Engineer: A tryptophan marks one end of the site on our target, a gamma-glutamylcyclotransferase AIG2-like domain-containing protein from Cyanophyceae. The binder is a helical minibinder.

Target: MPQQSSPAPLSVFVYGTLQPGQHYYQVLNLEPWLVAAVPAQVPGRVYALPAGYPALTEEEGWVRGVLLQLRSPDLLDRLDDLEGYAPNRDRSLNLYQRCWEPVYDLQQQPLGEAWLYRMAIAEVTRQGGIAVADGYWSAAIQAELWGQSL

Starting binder: SYSAEERDFLEQAERRIEKIEELIERYSGDDEDYLFELLDRFSDLYSLFREFFRENPDALENPEIRKLYRAVAVMI

This is the structural model for those sequences.
Amino acid sequence: MPQQSSPAPLSVFVYGTLQPGQHYYQVLNLEPWLVAAVPAQVPGRVYALPAGYPALTEEEGWVRGVLLQLRSPDLLDRLDDLEGYAPNRDRSLNLYQRCWEPVYDLQQQPLGEAWLYRMAIAEVTRQGGIAVADGYWSAAIQAELWGQSL
Amino acid sequence: SYSAEERDFLEQAERRIEKIEELIERYSGDDEDYLFELLDRFSDLYSLFREFFRENPDALENPEIRKLYRAVAVMI
């Protein structure tokens, strides 16, 4: 049997505040834990939710984000536990589904598979999410769409 | 002034934010136990917010709560 290095890093596609250059990525100081961070996209549509964070649906289109390879596989449990990151007026909680899905580069060529979090279209509609027209969410776009409306 | 429930929430939130800021100031960036503690404290803070807003759906009408909510949502 071939002897290879330890378990593969944790592969996560991020499209919100954990993207490199977004605030939460820097606050958590994830850089020492990165094996790789690659610009990427996945099929779907991204919305800006009133609670201050994005949601990715299974709809036609492309959502731009970053494929992260993280050297600490135990981070996945903590990412799951960050539910309630942005409070909801009515309902909260486990509104996302964690999925293992193909991820693509910006020329739509396969990059492999990664964990990502999707929200059902019905739940995005119930919350009144606003579609991000070009499929690329940022804190600036979030603020523009939802700024003082709250 | 605001209700006793709103005052209690603001106090609890402030204490959790102060602890998070303390951890961030002391963190050197390469300690997995520290990263996990920081994530756990963020999760605890967000649970406090989720619980409060579930019980108080009009709370964002209070400008102090709105200001805190924005600060936590982006941590700026």
């Amino acid at each position: 049997m071939p002897q290879q290095s330890s378990p593969a890093p944790l592969s996560v596609f991020v499209y919100g505040t954990l993207q490199p250059g977004q605030h939460y990525y820097q606050v958590l100081n994830l850089e020492p834990w990165l094996v790789a961070a690659v610009p990427a996209q996945v099929p779907g549509r991204v919305y800006a939710l009133p609670a201050g964070y994005p949601a990715l649906t299974e709809e036609e289109g492309w959502v731009r984000g970053v494929l992260l390879q993280l050297r600490s596989p135990d981070l996945l449990d903590r990412l799951d536990d960050l539910e309630g990151y942005a409070p909801n007026r009515d309902r909260s909680l486990n509104l996302y589904q964690r999925c293992w899905e193909p991820v693509y580069d910006l020329q739509q060529q396969p990059l492999g598979e990664a964990w990502l979090y999707r929200m059902a279209i019905a739940e995005v509609t119930r919350q009144g999410g606003i579609a991000v027209a070009d499929g690329y969410w940022s804190a600036a776009i979030q603020a523009e769409l939802w700024g003082q409306s709250l | 002034s605001y209700s006793a429930e709103e005052r209690d929430f603001l106090e609890q939130a402030e204490r959790r934010i102060e602890k998070i800021e303390e951890l961030i100031e002391r963190y050197s960036g390469d300690d997995e136990d520290y990263l996990f503690e920081l994530l756990d404290r963020f999760s605890d803070l967000y649970s406090l917010f989720r619980e409060f807003f579930r019980e108080n759906p009009d709370a964002l009408e209070n400008p102090e709560i709105r200001k805190l909510y924005r600060a936590v949502a982006v941590m700026i």

Analyst: That is target W33. The binder's second helix runs from there past target L28, R78 and L82. All structures and binding outcomes here are computed, and none is measured. Each candidate is compared with the template, the best design so far.

Engineer: Take I24V/R50S/R54W/M75Y. Binder I24 rests on target V27, both arginines graze target S92, and M75's backbone hydrogen-bonds to target H23. Does it keep, gain or lose binding?

Analyst: It likely loses binding. No reliable pose emerges, and the cause can't be traced to any one mutation.

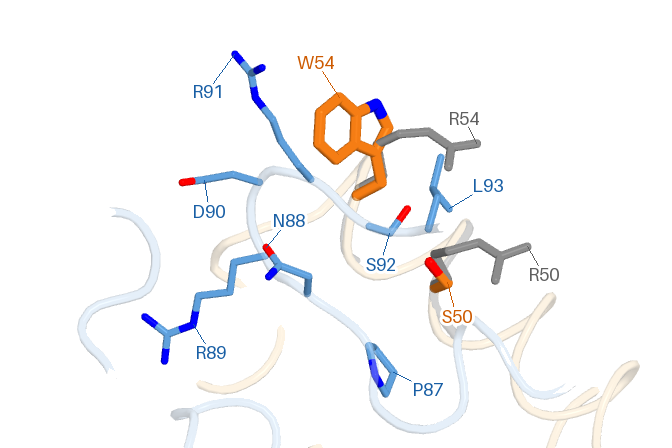
R50S and R54W overlaid on the template's pose near target R91 and S92, with old side chains gray, new ones orange and target residues blue. The close-ups each come from a single predicted structure, whose polar contacts are dashed; the description keeps to bonds found in a majority of the models.

Engineer: How does A71E/I76N compare? Binder A71 has no stable contact, and the terminal I76 brushes target H23.

Analyst: It is predicted to far outperform the template, and replaces it. The pose shifts: N76 hydrogen-bonds to the backbone of target G16, T17, L18 and P54, and to Y96. E71 only skims target Y24. A small polar end probably suits this loop's available backbone groups, though the mutations aren't separated.

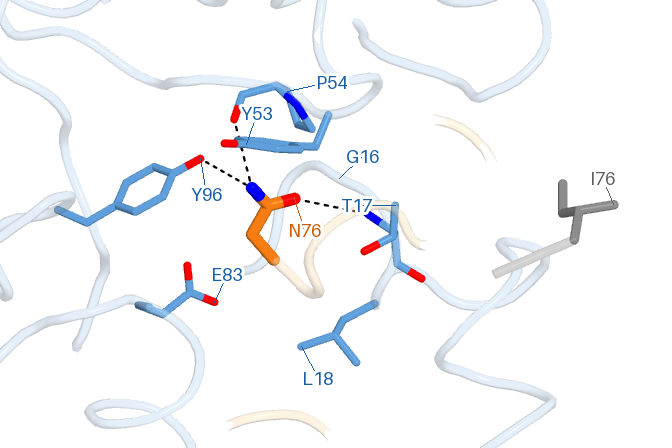
I76N, with the old binder overlaid on the new pose, by target G16, T17, L18 and Y96.

Engineer: My colleague thinks F42W/N76M binds more poorly. Binder F42 lies against target Y24, and N76 makes those loop bonds. Is that so?

Analyst: Yes, far more poorly by prediction, with no dependable pose. Methionine lacks asparagine's amide and is longer, while tryptophan may crowd target Y24. Either could matter.

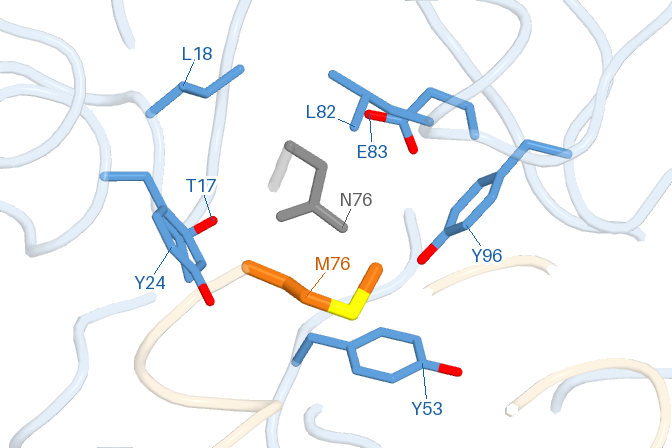
N76M overlaid on the template's pose, near target T17, L18 and Y96.

Engineer: What is expected of Y27D/G29A/L39R/R70V? Binder Y27 and L39 contact target L28, L39 also meets R78, G29 grazes target P32, and R70 bonds to the backbone of target P50 and W146.

Analyst: A large predicted loss, and the model cannot settle on a pose. L39R would put positive charge beside target R78, and valine can't make R70's side-chain bonds, but neither is tested alone.

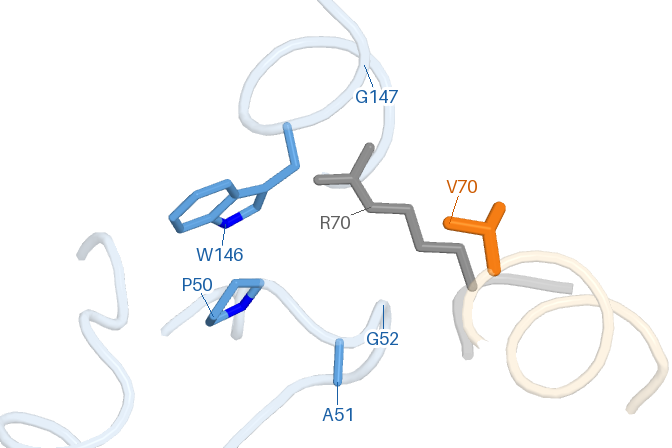
R70V overlaid on the template's pose, near target P50 and W146.

Engineer: How does V72H measure up? Binder V72's backbone hydrogen-bonds to target Y24.

Analyst: It beats the template in predicted affinity and takes over. H72 hardly touches target Y24, whose bond passes to binder E71's backbone, and binder A73 now meets target G52. The benefit may be indirect, since the histidine's own contacts don't explain it.

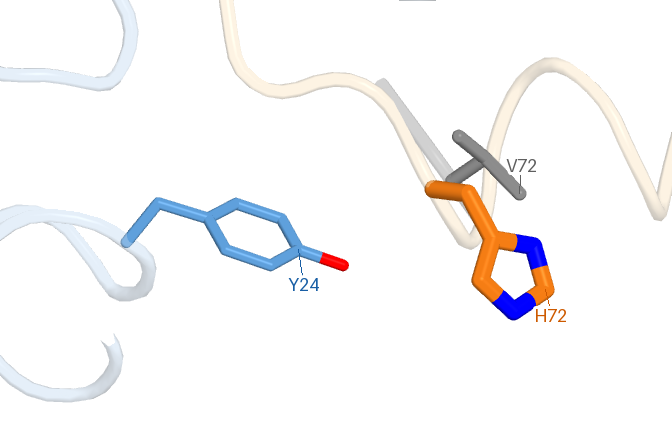
V72H beside target Y24.

Engineer: Is D40G weaker, as my colleague suspects? Binder D40 forms a salt bridge with target R78 but lies near the like-charged D81.

Analyst: Yes, it is predicted to be weaker. G40 makes no lasting contact. The salt bridge apparently outweighs the repulsion, and glycine may also loosen the helix.

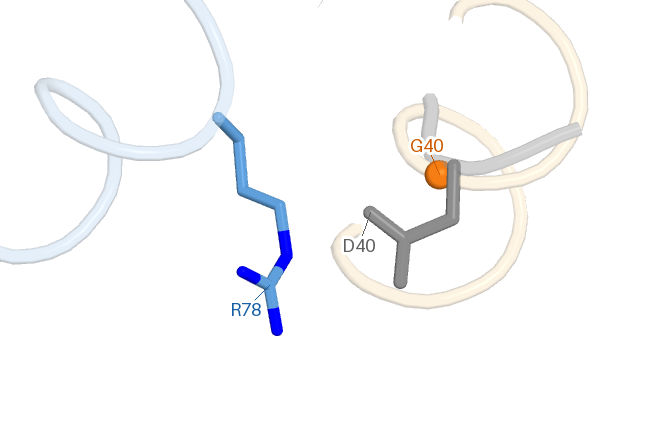
D40G beside target R78.

Engineer: Does D30N/Y46N keep, gain or lose binding? Binder D30 grazes target W33, and Y46 leans on target L82.

Analyst: It likely gains, and becomes the template. N30 settles against target P32, N46 hydrogen-bonds to target L82's backbone, and binder V74 now packs against that leucine. A smaller residue at 46 may make room for the binder's tail, though D30N could contribute too.

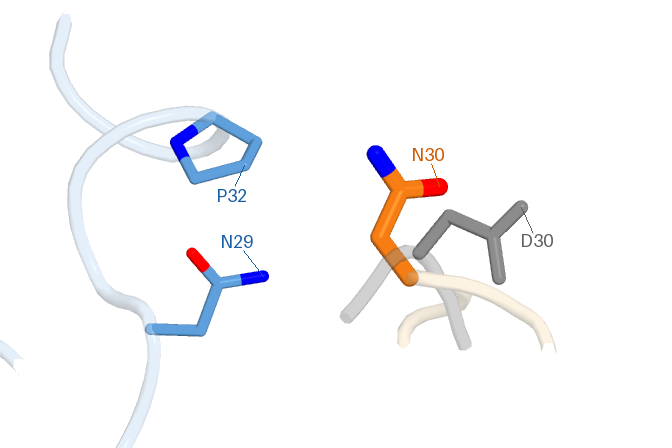
D30N near target N29 and P32.

Engineer: Where does L10I/D31S/L38A/M75K stand? Binder L10 is off the interface, D31 brushes target W33, L38 covers target L28, and M75 sits among target Y53, E83 and Y96.

Analyst: It falls short in predicted affinity. S31 gains contact with target P32 and W33, and K75 keeps the backbone bonds to target T17, but A38 scarcely reaches target L28. Lost hydrophobic cover, or a charge among aromatic rings, may be the cost.

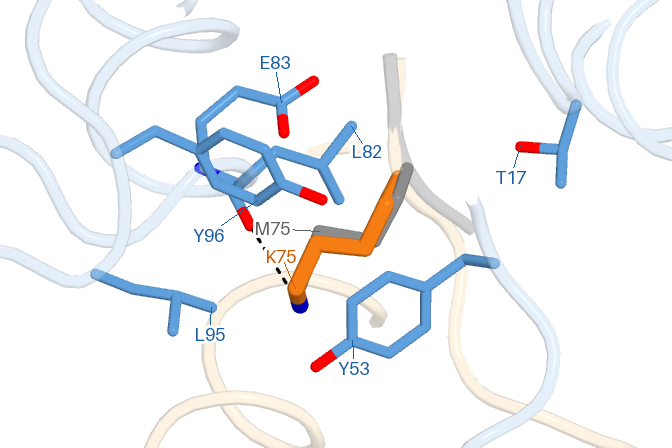
M75K among target T17, Y53, L95 and Y96.

Engineer: My colleague expects poorer binding from E14K/F42Y/Y69Q/M75Y. Binder E14 has no stable contact, F42 meets target Y24, V27 and L28, Y69 rests on target A51, and M75 sits as before. Do you agree?

Analyst: No, it is predicted to bind more strongly and is the new template. Y42 keeps the same partners, Q69 bonds to target A51's backbone, and Y75 adds target L82 and L95. The ring plausibly fills that pocket better, though credit can't be assigned. M75Y also appeared in the first candidate, so context matters.

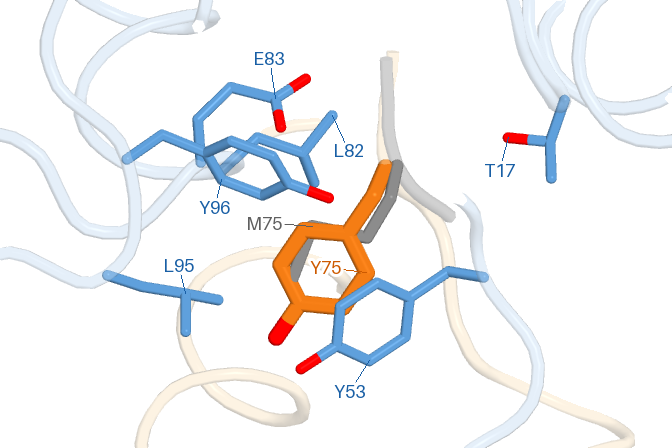
M75Y among target Y53, L82, E83, L95 and Y96.

Engineer: What happens to binding with N30K/A73I? Binder N30 touches target P32, and A73 tucks against target Y53.

Analyst: It likely drops. Both contacts go, leaving K30 just brushing target W33 and I73 brushing target Y24. The tail's backbone bonds rearrange, suggesting that isoleucine is too bulky here.

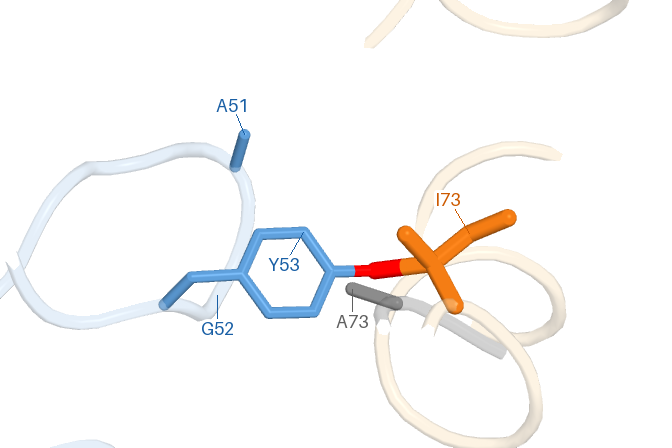
A73I near target A51, G52 and Y53.

Engineer: How does R70W compare? Binder R70 bonds to the backbone of target P50 and W146 and lies along G52 and Q148.

Analyst: Predicted affinity closely matches the template, which stays. W70 keeps the bond to target P50 and spreads over A51, Q142, A143 and W146. Broader packing may offset the lost hydrogen bonding.

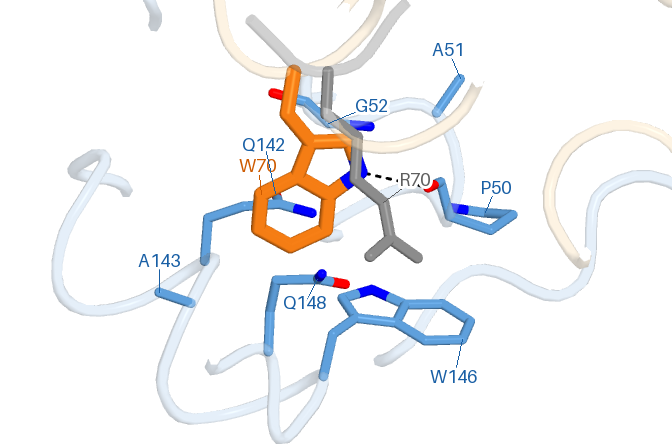
R70W among target P50, Q142, A143 and W146.

Engineer: Binder R66 has no regular partner. Is my colleague justified in expecting R66L to bind more poorly?

Analyst: No, predicted binding is comparable, so the template stands. L66 only grazes target P50, probably too peripheral a contact to matter.

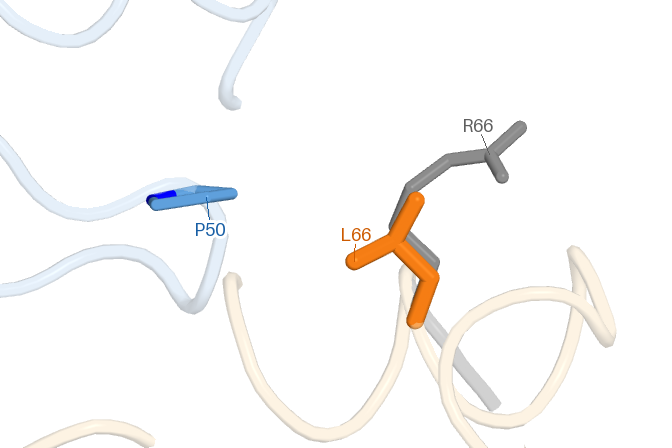
R66L near target P50.

Engineer: Does E32W/H72D keep, gain or lose? Binder E32 lies on target W33 and bonds to S72, close to the acidic D74. Binder H72 skims target Y24.

Analyst: It likely loses. W32 packs against target W33, R71, S72 and L75 but gives up the S72 bond, while D72's backbone bonds to target Y24. That lost bond, or removing the helpful histidine, may outweigh the extra packing.

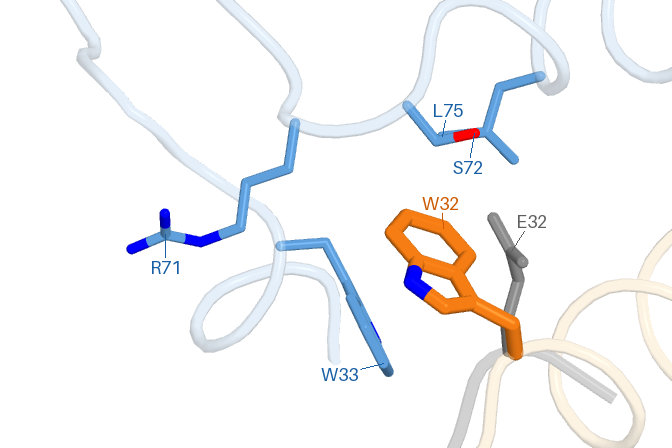
E32W among target W33, R71, S72 and L75.

Engineer: How does S43A/N46Q/E71L/N76A fare? Binder S43 and N46 bond to target L82's backbone, E71's backbone to target Y24, and N76 to target Y15, G16 and E83.

Analyst: It is predicted to be level with the template, which remains. A43 packs against target D81 and L82, Q46 loses its bond, and L71 and A76 keep their backbone bonds. This suggests that fit and backbone bonding matter more at 76 than the amide does.

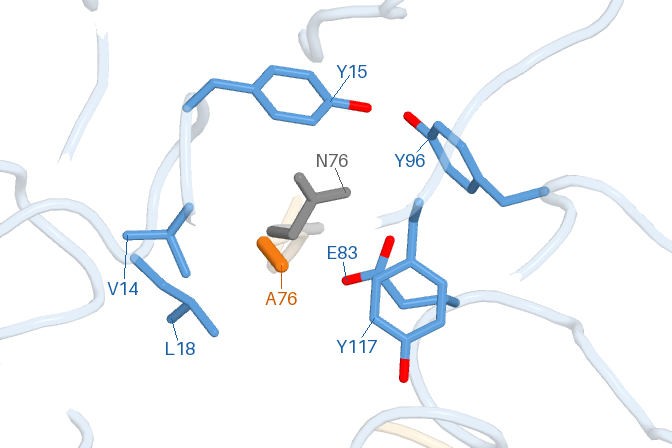
N76A near target Y15, L18, E83 and Y117.

Engineer: My colleague thinks L60I/N76W is weaker. Binder L60 covers target P50 and A51, and N76 nestles among target Y15, E83 and Y117. Is that true?

Analyst: Yes, much weaker in the prediction. I60 loses target A51. W76 keeps the backbone bonds but pushes in among target V14, L18, L70 and L79. Since a candidate with alanine there holds up, crowding seems likelier than the missing amide, though L60I may contribute.

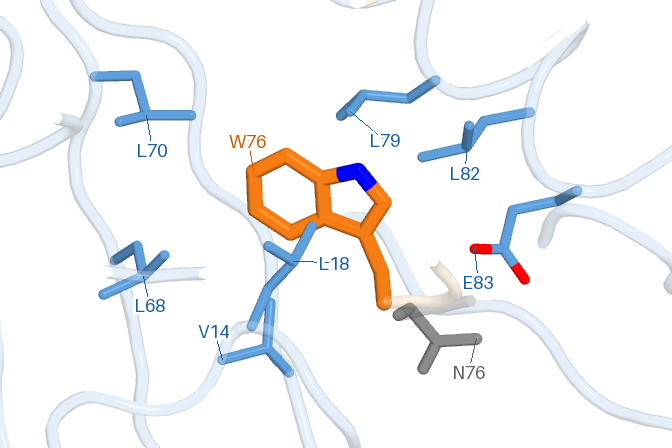
N76W among target V14, L18, L70, L79 and E83.

Engineer: What is expected of F36M/L39E? Binder F36 lies across target D74, L75 and R78, and L39 between target L28 and R78.

Analyst: A large predicted loss, with no trustworthy pose. Glutamate might seem to suit target R78, but it would probably bury charge against L28, while methionine gives up a flat aromatic face.

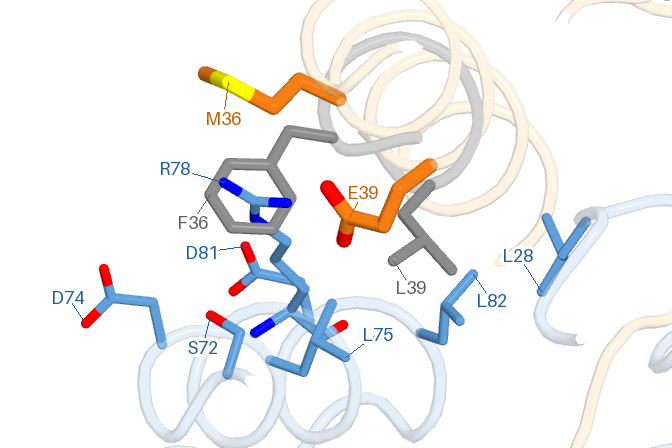
L39E and F36M overlaid on the template's pose, near target L28, L75 and R78.

Engineer: Which design is best overall?

Analyst: The ninth candidate, which carries A71E/I76N, V72H, D30N/Y46N and E14K/F42Y/Y69Q/M75Y. Its interface is confidently modelled, and it is predicted to bind far better than the start.

Its sequence: SYSAEERDFLEQAKRRIEKIEELIERYSGNDEDYLFELLDRYSDLNSLFREFFRENPDALENPEIRKLQREHAVYN

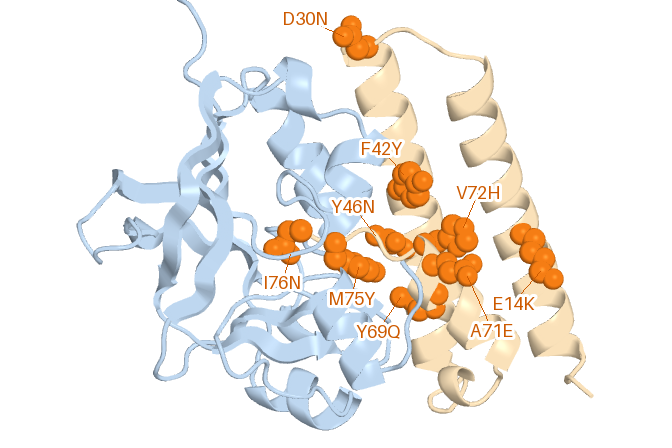
The whole final complex, with the target pale blue, the binder pale orange and side chains changed from the start as orange spheres.

Engineer: So what does this target want from a binder?

Analyst: The predictions favor a hydrophobic helix face, with binder L35, F36, L38 and L39 covering target L28, W33 and L75, and an aromatic residue at 42 against target Y24. Around that face, they favor an acid at 40 for target R78 and polar partners at 32 and 46 for target S72 and L82's backbone.

They also favor a tail that hydrogen-bonds through its backbone to target Y15, G16 and T17. That goes with histidine at 72, a small residue at 73, tyrosine at 75 among target Y53, L95 and Y96, and asparagine or alanine at 76. Position 70 accepts arginine or tryptophan.

They disfavor glycine at 40 and, on evidence from combined mutations, charge at 39, trimming L38, and bulk at 73 or 76.